The target is a winged helix-turn-helix domain-containing protein from the bacterium Dysosmobacter: GMTHEVSCNGRKVSLTRLEFDLLLMLASHEGQIFSKEELFRAVWGQNCDDTLKVVANTVSNLRKKLTDCGSFIRTTHGGYTFRGKKENDPE
The starting binder is an antibody Fv, with a heavy and a light chain each numbered sequentially from its own first residue: VH: QVQLVESGGGLVKPGGSLRLSCAASGFTFSDVYMSWVRQAPGKGLEWVGRIRSKSNNYTTDYAAPVKGRFTFSRDDSKNTLYLQMSSLKTEDTALYYCTTYEKTKGPISEEIEYWGQGTLVTVSS VL: DIQMTQSPSSLSASVGDRVTITCRASQSIYGGVNWYQQKPGKAPKFLIYAIDILKGGVPSRFRGSGSGTDFTLTISSLQPEDFATYYCQQVDDDTETFGQGTKVEIK

Backbone model:
Amino acid sequence: GMTHEVSCNGRKVSLTRLEFDLLLMLASHEGQIFSKEELFRAVWGQNCDDTLKVVANTVSNLRKKLTDCGSFIRTTHGGYTFRGKKENDPE
Amino acid sequence: QVQLVESGGGLVKPGGSLRLSCAASGFTFSDVYMSWVRQAPGKGLEWVGRIRSKSNNYTTDYAAPVKGRFTFSRDDSKNTLYLQMSSLKTEDTALYYCTTYEKTKGPISEEIEYWGQGTLVTVSS
Amino acid sequence: DIQMTQSPSSLSASVGDRVTITCRASQSIYGGVNWYQQKPGKAPKFLIYAIDILKGGVPSRFRGSGSGTDFTLTISSLQPEDFATYYCQQVDDDTETFGQGTKVEIK
């Protein structure tokens, strides 16, 4: 939402701007696999050759903050994908 | 159709060197990460490592048992992946597969994985 | 590196049985668990990725599940073509560690 706060099973979780934007990108395109490179470009807005670790670290921190819901962010060979149930109205 | 063909395996003495190749066709080689996986006779699968695409500066990751002894490289103009092995040990004896993956485009993506037939490396005195 | 400990190392089963294979990760992982089937003399076949997403063309009797450190492959009704060795693999970090395999044999 507007305050970088999300709900997981009724629990509110505060996220950094980057964590929120990354989650929003994944969750609004459920079922699409995004490469780390694609996520970096979409969320950080720049091309940078040594940035895969930044994406991975951000995903790791996001998953930890989401606890139970962290497993909705799935890892594949090709990147990350979201597979879960949104508790909020998607519209 | 996608094809991965490994070559360069053979018999080598401990401490020796060997270079494996993996020829690829049927996909855009320059866009994908490439990996090596090995399987000792009668044993399980073991991930050896990965080399990333040009857009990721061909960065690599290696499994701990091979770090410092194996070097991956690729020649995108020849659609070929290389594995340079040095300081070989008997425990490196295995069938070596090259592998890759791609994802389908669109709002729902699927991951597809490709494997070669493998090339056998035997390290024995 | 995240280690994957697979159990059992082998099992015997009859056609029609439910078969359960478990992988335990050395630390919590969130979504990067793959499952493979391998028959003798063949390259591994990709069955399931991201814990529970079936690869296209894989029969629905195969199911992946799990979270945290414990992940499971279930075959709901074993068929003759399912006798093979099964591997889990984690891809949650920069390594892609396999379990040691589970051989499913005919009883």
């Amino acid at each position: 939402g507007m305050t970088h706060e999300v709900s997981c099973n009724g629990r509110k979780v505060s996220l950094t701007r980057l964590e929120f934007d990354l989650l929003l990108m994944l969750a609004s395109h459920e079922g699409q696999i995004f490469s780390k490179e694609e996520l970096f470009r979409a969320v950080w807005g720049q091309n940078c050759d040594d940035t895969l670790k930044v994406v991975a670290n951000t995903v790791s921190n996001l998953r930890k903050k989401l606890t139970d819901c962290g497993s909705f962010i799935r890892t594949t060979h090709g990147g990350y994908t979201f597979r879960g149930k949104k508790e909020n109205d998607p519209e | 159709q996608v094809q991965l063909v490994e070559s360069g395996g053979g018999l080598v003495k401990p401490g020796g060197s060997l270079r494996l190749s993996c020829a690829a066709s049927g996909f855009t080689f320059s866009d994908v990460y490439m990996s090596w996986v090995r399987q000792a006779p009668g044993k399980g699968l073991e991930w050896v490592g990965r080399i990333r695409s040009k857009s990721n500066n061909y960065t690599t990751d290696y499994a701990a048992p091979v770090k410092g002894r194996f070097t991956f490289s690729r020649d995108d103009s020849k659609n070929t992946l290389y594995l340079q092995m040095s300081s070989l040990k008997t425990e490196d004896t295995a069938l070596y597969y090259c592998t890759t993956y791609e994802k389908t485009k669109g709002p729902i993506s699927e991951e597809i994985e490709y494997w070669g037939q493998g090339t056998l490396v035997t390290v024995s005195s | 590196d995240i280690q994957m400990t697979q159990s059992p190392s082998s099992l015997s089963a009859s056609v029609g049985d439910r078969v359960t294979i478990t992988c335990r990760a050395s630390q919590s992982i969130y979504g990067g668990v793959n499952w493979y089937q391998q028959k003798p003399g063949k390259a591994p076949k990709f069955l399931i990725y991201a814990i529970d997403i079936l690869k296209g063309g894989v029969p629905s009797r195969f199911r992946g599940s799990g979270s945290g450190t414990d992940f499971t492959l279930t075959i709901s009704s074993l068929q003759p073509e399912d006798f093979a060795t099964y591997y889990c693999q984690q891809v949650d970090d920069d390594t892609e560690t396999f379990g040691q395999g589970t051989k499913v044999e005919i009883k």
The structures and binding outcomes below all come from computation; none has been measured in a laboratory.

Swap in heavy Ser55Thr and the binder is predicted to end up binding just like the starting design, our first working design. Ser55 sits in CDR-H2, where it only grazes the target's Glu37, and Thr55 does the same. The mutation adds one methyl group and keeps the hydroxyl, so it probably changes too little to matter. The working design stays as it was.

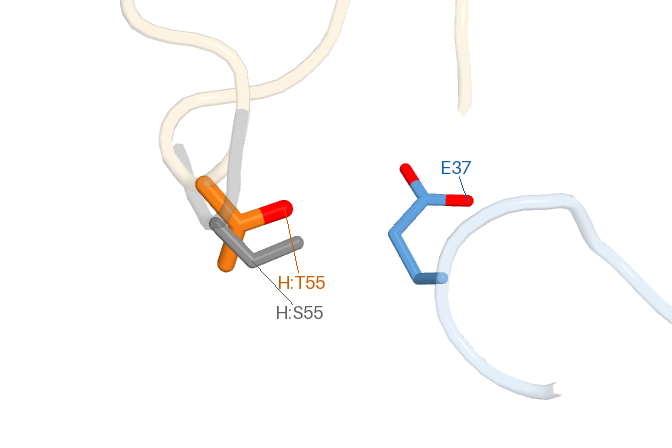
Heavy Ser55Thr beside target Glu37, with the old side chain gray, the new one orange and the target blue. Each close-up shows one of several predicted models, with close polar atoms joined by dashes; only those that persist from model to model count as bonds in the text.

The heavy Tyr33Asp substitution is predicted to be neutral with respect to affinity for the target. In CDR-H1, Tyr33 hydrogen-bonds to the target's Glu37. Asp33 has no steady contact, which makes sense because both side chains are acidic. Since losing the bond costs nothing visible, it probably contributes little here. The mutation is not carried forward.

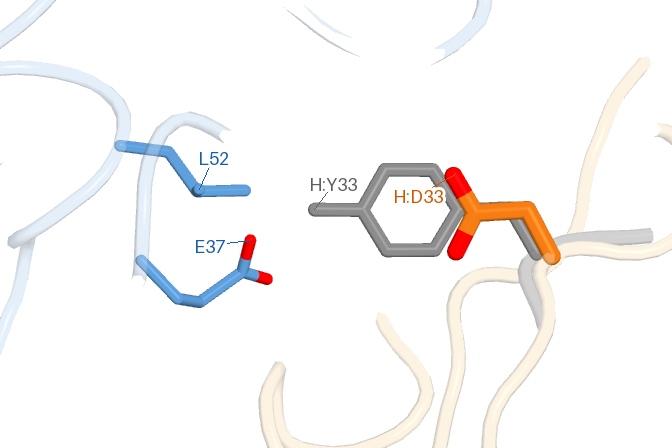
Heavy Tyr33Asp, shown with target Glu37 and Leu52.

Here's what heavy Glu111Leu is predicted to do to this binder: it keeps affinity unchanged. Glu111, in CDR-H3, hydrogen-bonds to the target's Thr76 and to the backbone of His77 and Gly78, and also lies against Thr76 and His77. Leu111 gives up the hydrogen bonds but still rests on His77, while heavy Tyr101 loses its own bond to the His77 backbone. Greasy contact may make up for the missing polar ones. The working design stands.

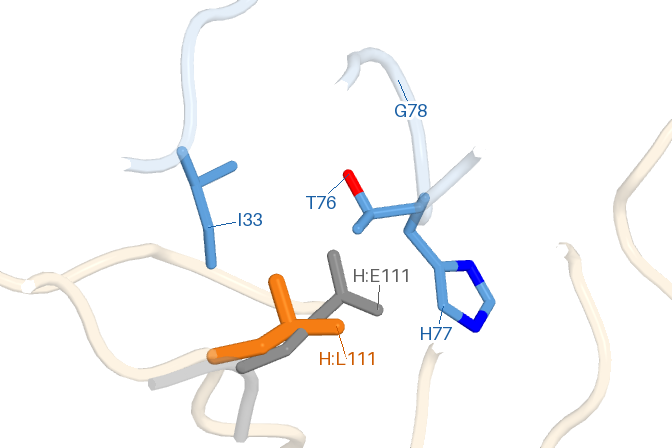
Heavy Glu111Leu, shown with target Ile33, Thr76, His77 and Gly78.

The next design combines heavy Asn56Tyr, heavy Pro107Thr, heavy Ser109Trp and light Tyr30Gln, and its predicted affinity relative to the working design falls. Tyr56 stays against the target's Leu52 but loses the hydrogen bond to Glu37. Thr107 loses a loose contact with the loop at Glu30 to Gln32. Trp109 covers Gly31 and Gln32 but drops Ser109's hydrogen bonds to Gly31 and Ile33. Gln30 keeps Arg63 and loses Gly70. The bulky Trp109 may disturb a closely fitted loop, but with four mutations at once none can be singled out. All are dropped.

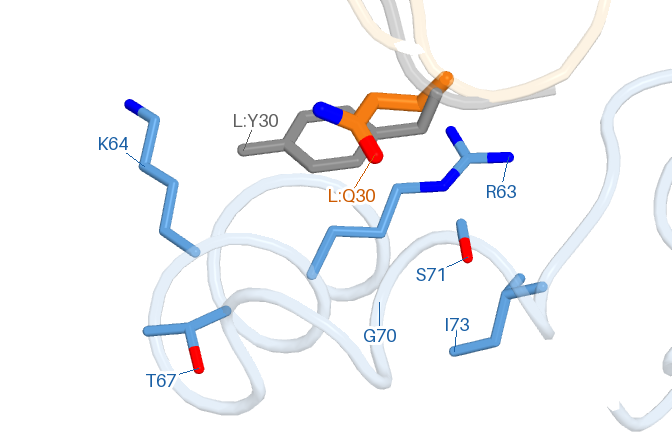
Light Tyr30Gln, one of the four mutations, shown near target Arg63, Gly70 and Ser71.

It is heavy Ile108Val whose consequences come next: binding is predicted to hold. Ile108, in CDR-H3, lies against the target's Gly31, and the slightly smaller Val108 only brushes it. Both are greasy, and this shallow contact probably carries little weight. The working design is unchanged.

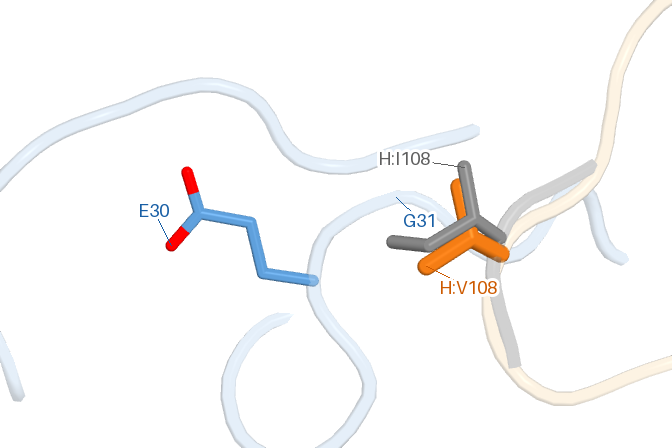
Heavy Ile108Val, shown with target Glu30 and Gly31.

Swap in heavy Tyr101Asp, light Asn34Asp, light Tyr49Arg and light Asp52Glu together, and the binder is predicted to end up weaker. It also shifts on the target. Asp101 still reaches His77 but loses Gly78, Asp34 loses Asn34's hydrogen bond to His77, and Arg49 leaves Ile33 and Thr76 for His77. Glu52 does well on paper, with salt bridges to both Arg74 and Arg83. Meanwhile heavy Lys103, though not mutated, loses its contacts with Ile33 and Glu38. Losing that charge pair may be part of the cost, but the culprit mutation is not isolated. None is kept.

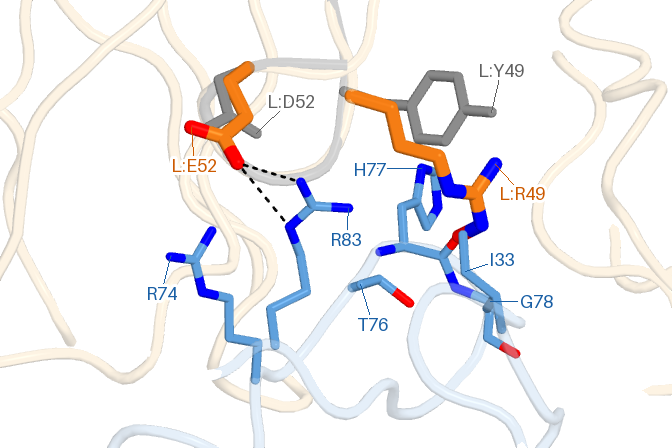
Light Asp52Glu and Tyr49Arg near target Ile33, Arg74, Thr76 and Arg83, with the old binder laid onto the new pose.

The light Tyr30Phe substitution is predicted to be neutral with respect to affinity. Tyr30, in CDR-L1, lies against the target's Arg63 and Gly70. Phe30 does too, and its backbone now hydrogen-bonds to Arg63. The aromatic ring remains, so the hydroxyl is probably not needed. The working design stays.

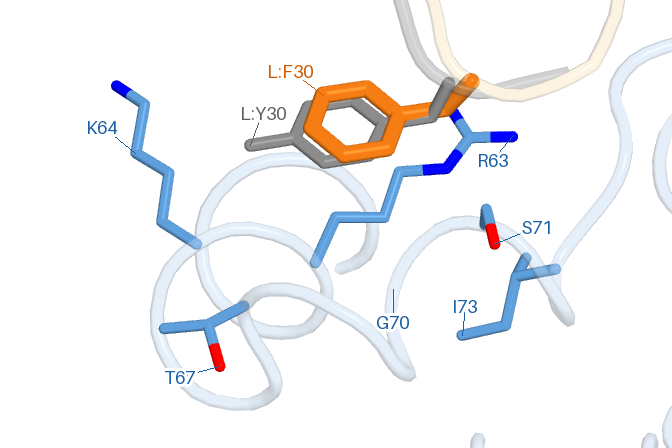
Light Tyr30Phe, shown near target Arg63, Gly70 and Ser71.

Here's what light Tyr30His is predicted to do to this binder: again, it keeps affinity unchanged. His30 holds on to Arg63, gains the same backbone hydrogen bond and loses Gly70. Like Phe30, it is a flat ring, which may be enough at this spot. It is not carried forward.

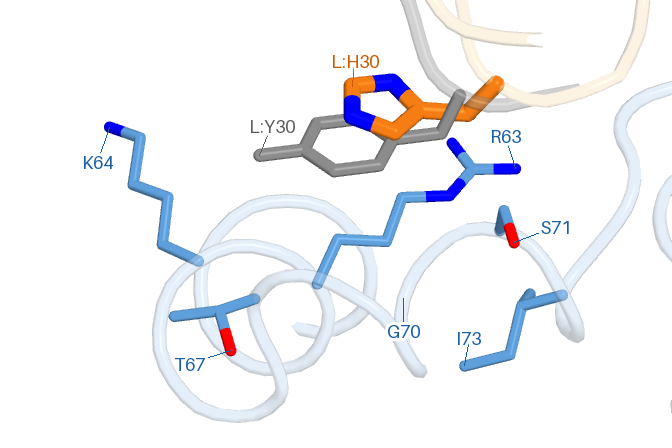
Light Tyr30His, shown near target Arg63, Gly70 and Ser71.

The next design brings together heavy Asn57Ser, heavy Lys103Val, heavy Pro107Arg and heavy Glu111Leu, and its predicted affinity relative to the working design falls. Position 57 has no steady contact before or after. Val103 loses Lys103's salt bridge with the target's Glu38 and its hold on Ile33. Arg107 gains a hydrogen bond to the Glu30 backbone, and Leu111 now lies against Ile33. Glu111Leu alone was neutral, so the loss of the positive charge at 103 is a reasonable suspect, though not a proven one. The working design remains.

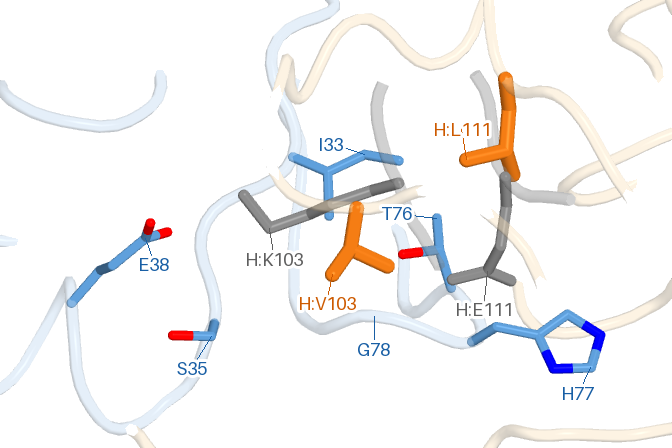
Heavy Glu111Leu and Lys103Val, shown with target Ile33, Glu38, Thr76 and His77.

It is heavy Ile108Thr whose consequences come next: binding is predicted to hold. Thr108 only skims Gly31, much as Val108 did. Even a more polar side chain is tolerated, which again suggests a contact of little weight. The mutation is set aside.

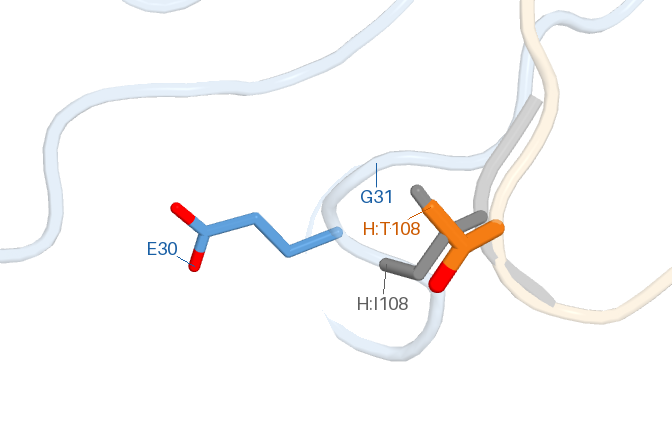
Heavy Ile108Thr, shown with target Glu30 and Gly31.

Swap in light Asp92Glu and the binder is predicted to end up stronger. Asp92, in CDR-L3, only grazes the target's Arg63 and Thr75. Glu92 forms a salt bridge with Arg63 and a hydrogen bond to Thr75. The charge is the same but the side chain is longer, and that extra reach probably explains the gain. The working design now carries light Glu92.

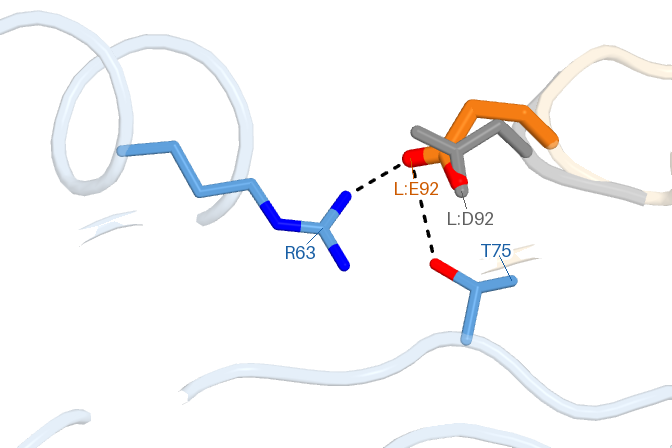
Light Asp92Glu, shown with target Arg63 and Thr75.

The combined heavy Tyr101Leu, heavy Gly106Phe, heavy Pro107Phe and light Gly32Asn substitution is predicted to reduce affinity drastically. The model finds no trustworthy placement for this binder, so there are no new contacts to read. In the working design, Tyr101 hydrogen-bonds to the His77 backbone and lies against His77 and Gly78, while the other three positions touch the target only lightly. Two bulky rings side by side in CDR-H3 may upset the loop, but the mutations can't be separated. All four are dropped.

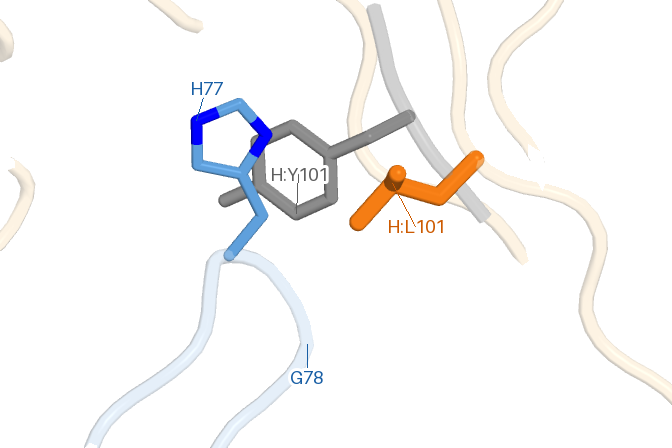
Heavy Tyr101Leu, shown with target His77 and Gly78.

Here's what heavy Tyr33Trp, heavy Ser55Thr, heavy Glu111Leu and light Glu92Leu are predicted to do together: they raise affinity. Trp33 trades the hydrogen bond to Glu37 for contact with the target's Leu52. Thr55 has no steady contact, and Leu111 again rests on His77. Leu92 gives up the salt bridge with Arg63 but lies against Thr75. Light Asn34 and Tyr36 lose hydrogen bonds to His77. Overall, the interface swaps polar contacts for greasy ones, which may favor binding. Ser55Thr and Glu111Leu were neutral alone in the earlier design, and Trp33 and Leu92 have not been tested singly, so the credit is shared. All four mutations enter the working design.

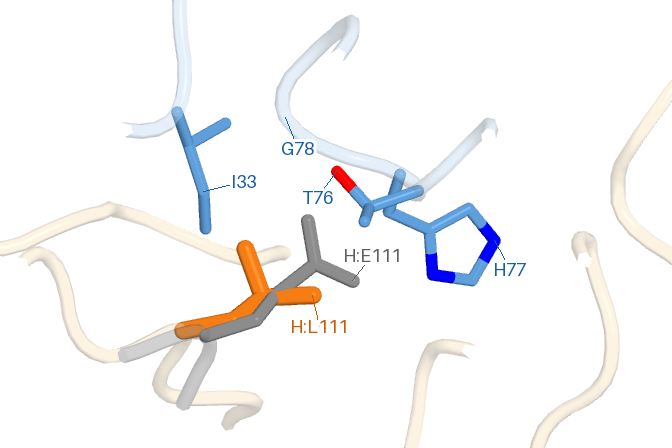
Heavy Glu111Leu, shown with target Ile33, Thr76, His77 and Gly78.

For the light Asp52Arg variant, predicted affinity relative to the working design falls sharply. Asp52, in CDR-L2, forms salt bridges with the target's Arg74 and Arg83. Arg52 would put a positive charge beside two others, and repulsion is the likely reason that no dependable placement emerges. Asp52 stays.

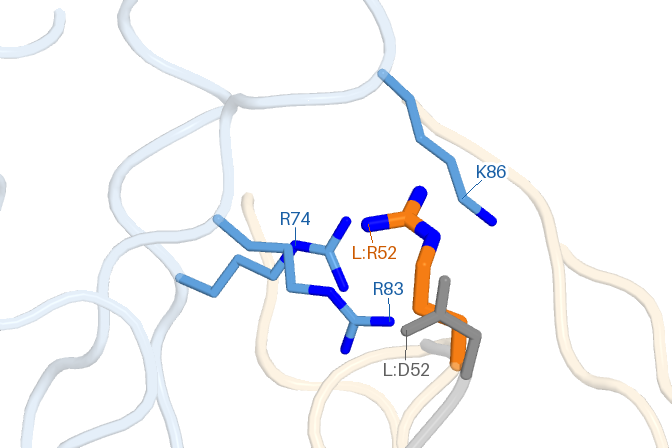
Light Asp52Arg near target Arg74, Arg83 and Lys86, with the variant laid onto the earlier design's pose.

It is heavy Gly106Ala, light Gly31Arg, light Leu92Ile and light Asp94Tyr whose consequences come next: binding is predicted to worsen greatly. The binder settles on a different part of the target. There Arg31 sits near Arg17, an unfavorable match of like charges, and touches Val43, while Ile92 meets Arg41 and Ala42. Ala106 has no steady contact, and Tyr94 only brushes Arg41. Placing a large, charged Arg where Gly31 was may help dislodge the binder, but the contacts don't settle which mutation is responsible. None is kept.

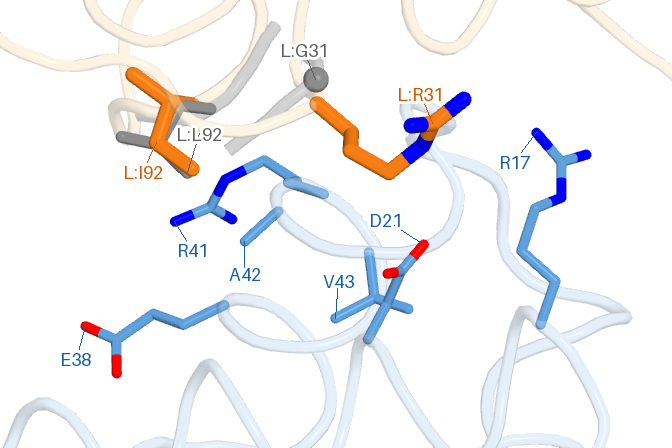
Light Gly31Arg and Leu92Ile near target Arg17, Arg41, Ala42 and Val43, with the old binder laid onto the new pose.

The best design overall therefore carries heavy Tyr33Trp, Ser55Thr and Glu111Leu with light Asp92Leu, and is predicted to bind far more strongly than the start, through an interface modelled with moderate confidence: VH: QVQLVESGGGLVKPGGSLRLSCAASGFTFSDVWMSWVRQAPGKGLEWVGRIRSKTNNYTTDYAAPVKGRFTFSRDDSKNTLYLQMSSLKTEDTALYYCTTYEKTKGPISELIEYWGQGTLVTVSS VL: DIQMTQSPSSLSASVGDRVTITCRASQSIYGGVNWYQQKPGKAPKFLIYAIDILKGGVPSRFRGSGSGTDFTLTISSLQPEDFATYYCQQVLDDTETFGQGTKVEIK

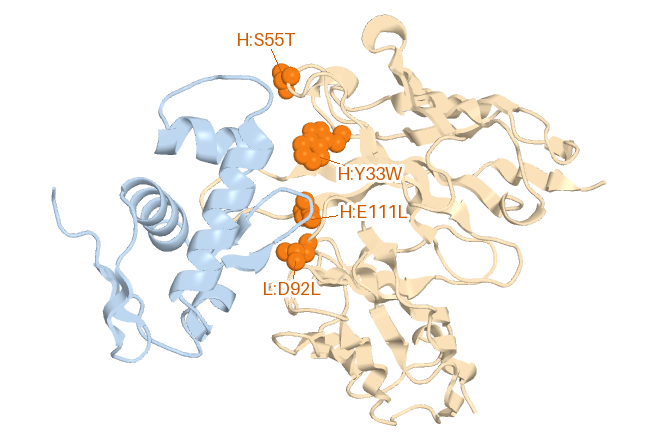
The whole final complex, target pale blue and binder pale orange, with the side chains that differ from the start as orange spheres.

What does this target want from a binder? The predictions favor an acid at light 52, facing Arg74 and Arg83; a positive charge there is the clearest thing to avoid. They also favor keeping heavy Lys103, which pairs with Glu38 and holds Ile33, although its loss was seen only alongside other changes. Heavy Tyr101 and Ser109 look worth keeping for their contacts with His77 and with the Gly31 to Ile33 loop, with the same caution.

At light 92, reach matters: Glu beats Asp on its own, and Leu belongs to the best combination. Heavy 33 tolerates the loss of its hydrogen bond, and Trp, lying against Leu52, is part of that same combination. Heavy 111 accepts Leu against His77. Light 30 does equally well with Tyr, Phe or His, and heavy 55 and 108 accept small changes with little effect. Finally, be wary of bulky residues at heavy 106, 107 and 109 and of Arg at light 31: each appears only in combinations predicted to bind worse, so the warning is sensible but unproven.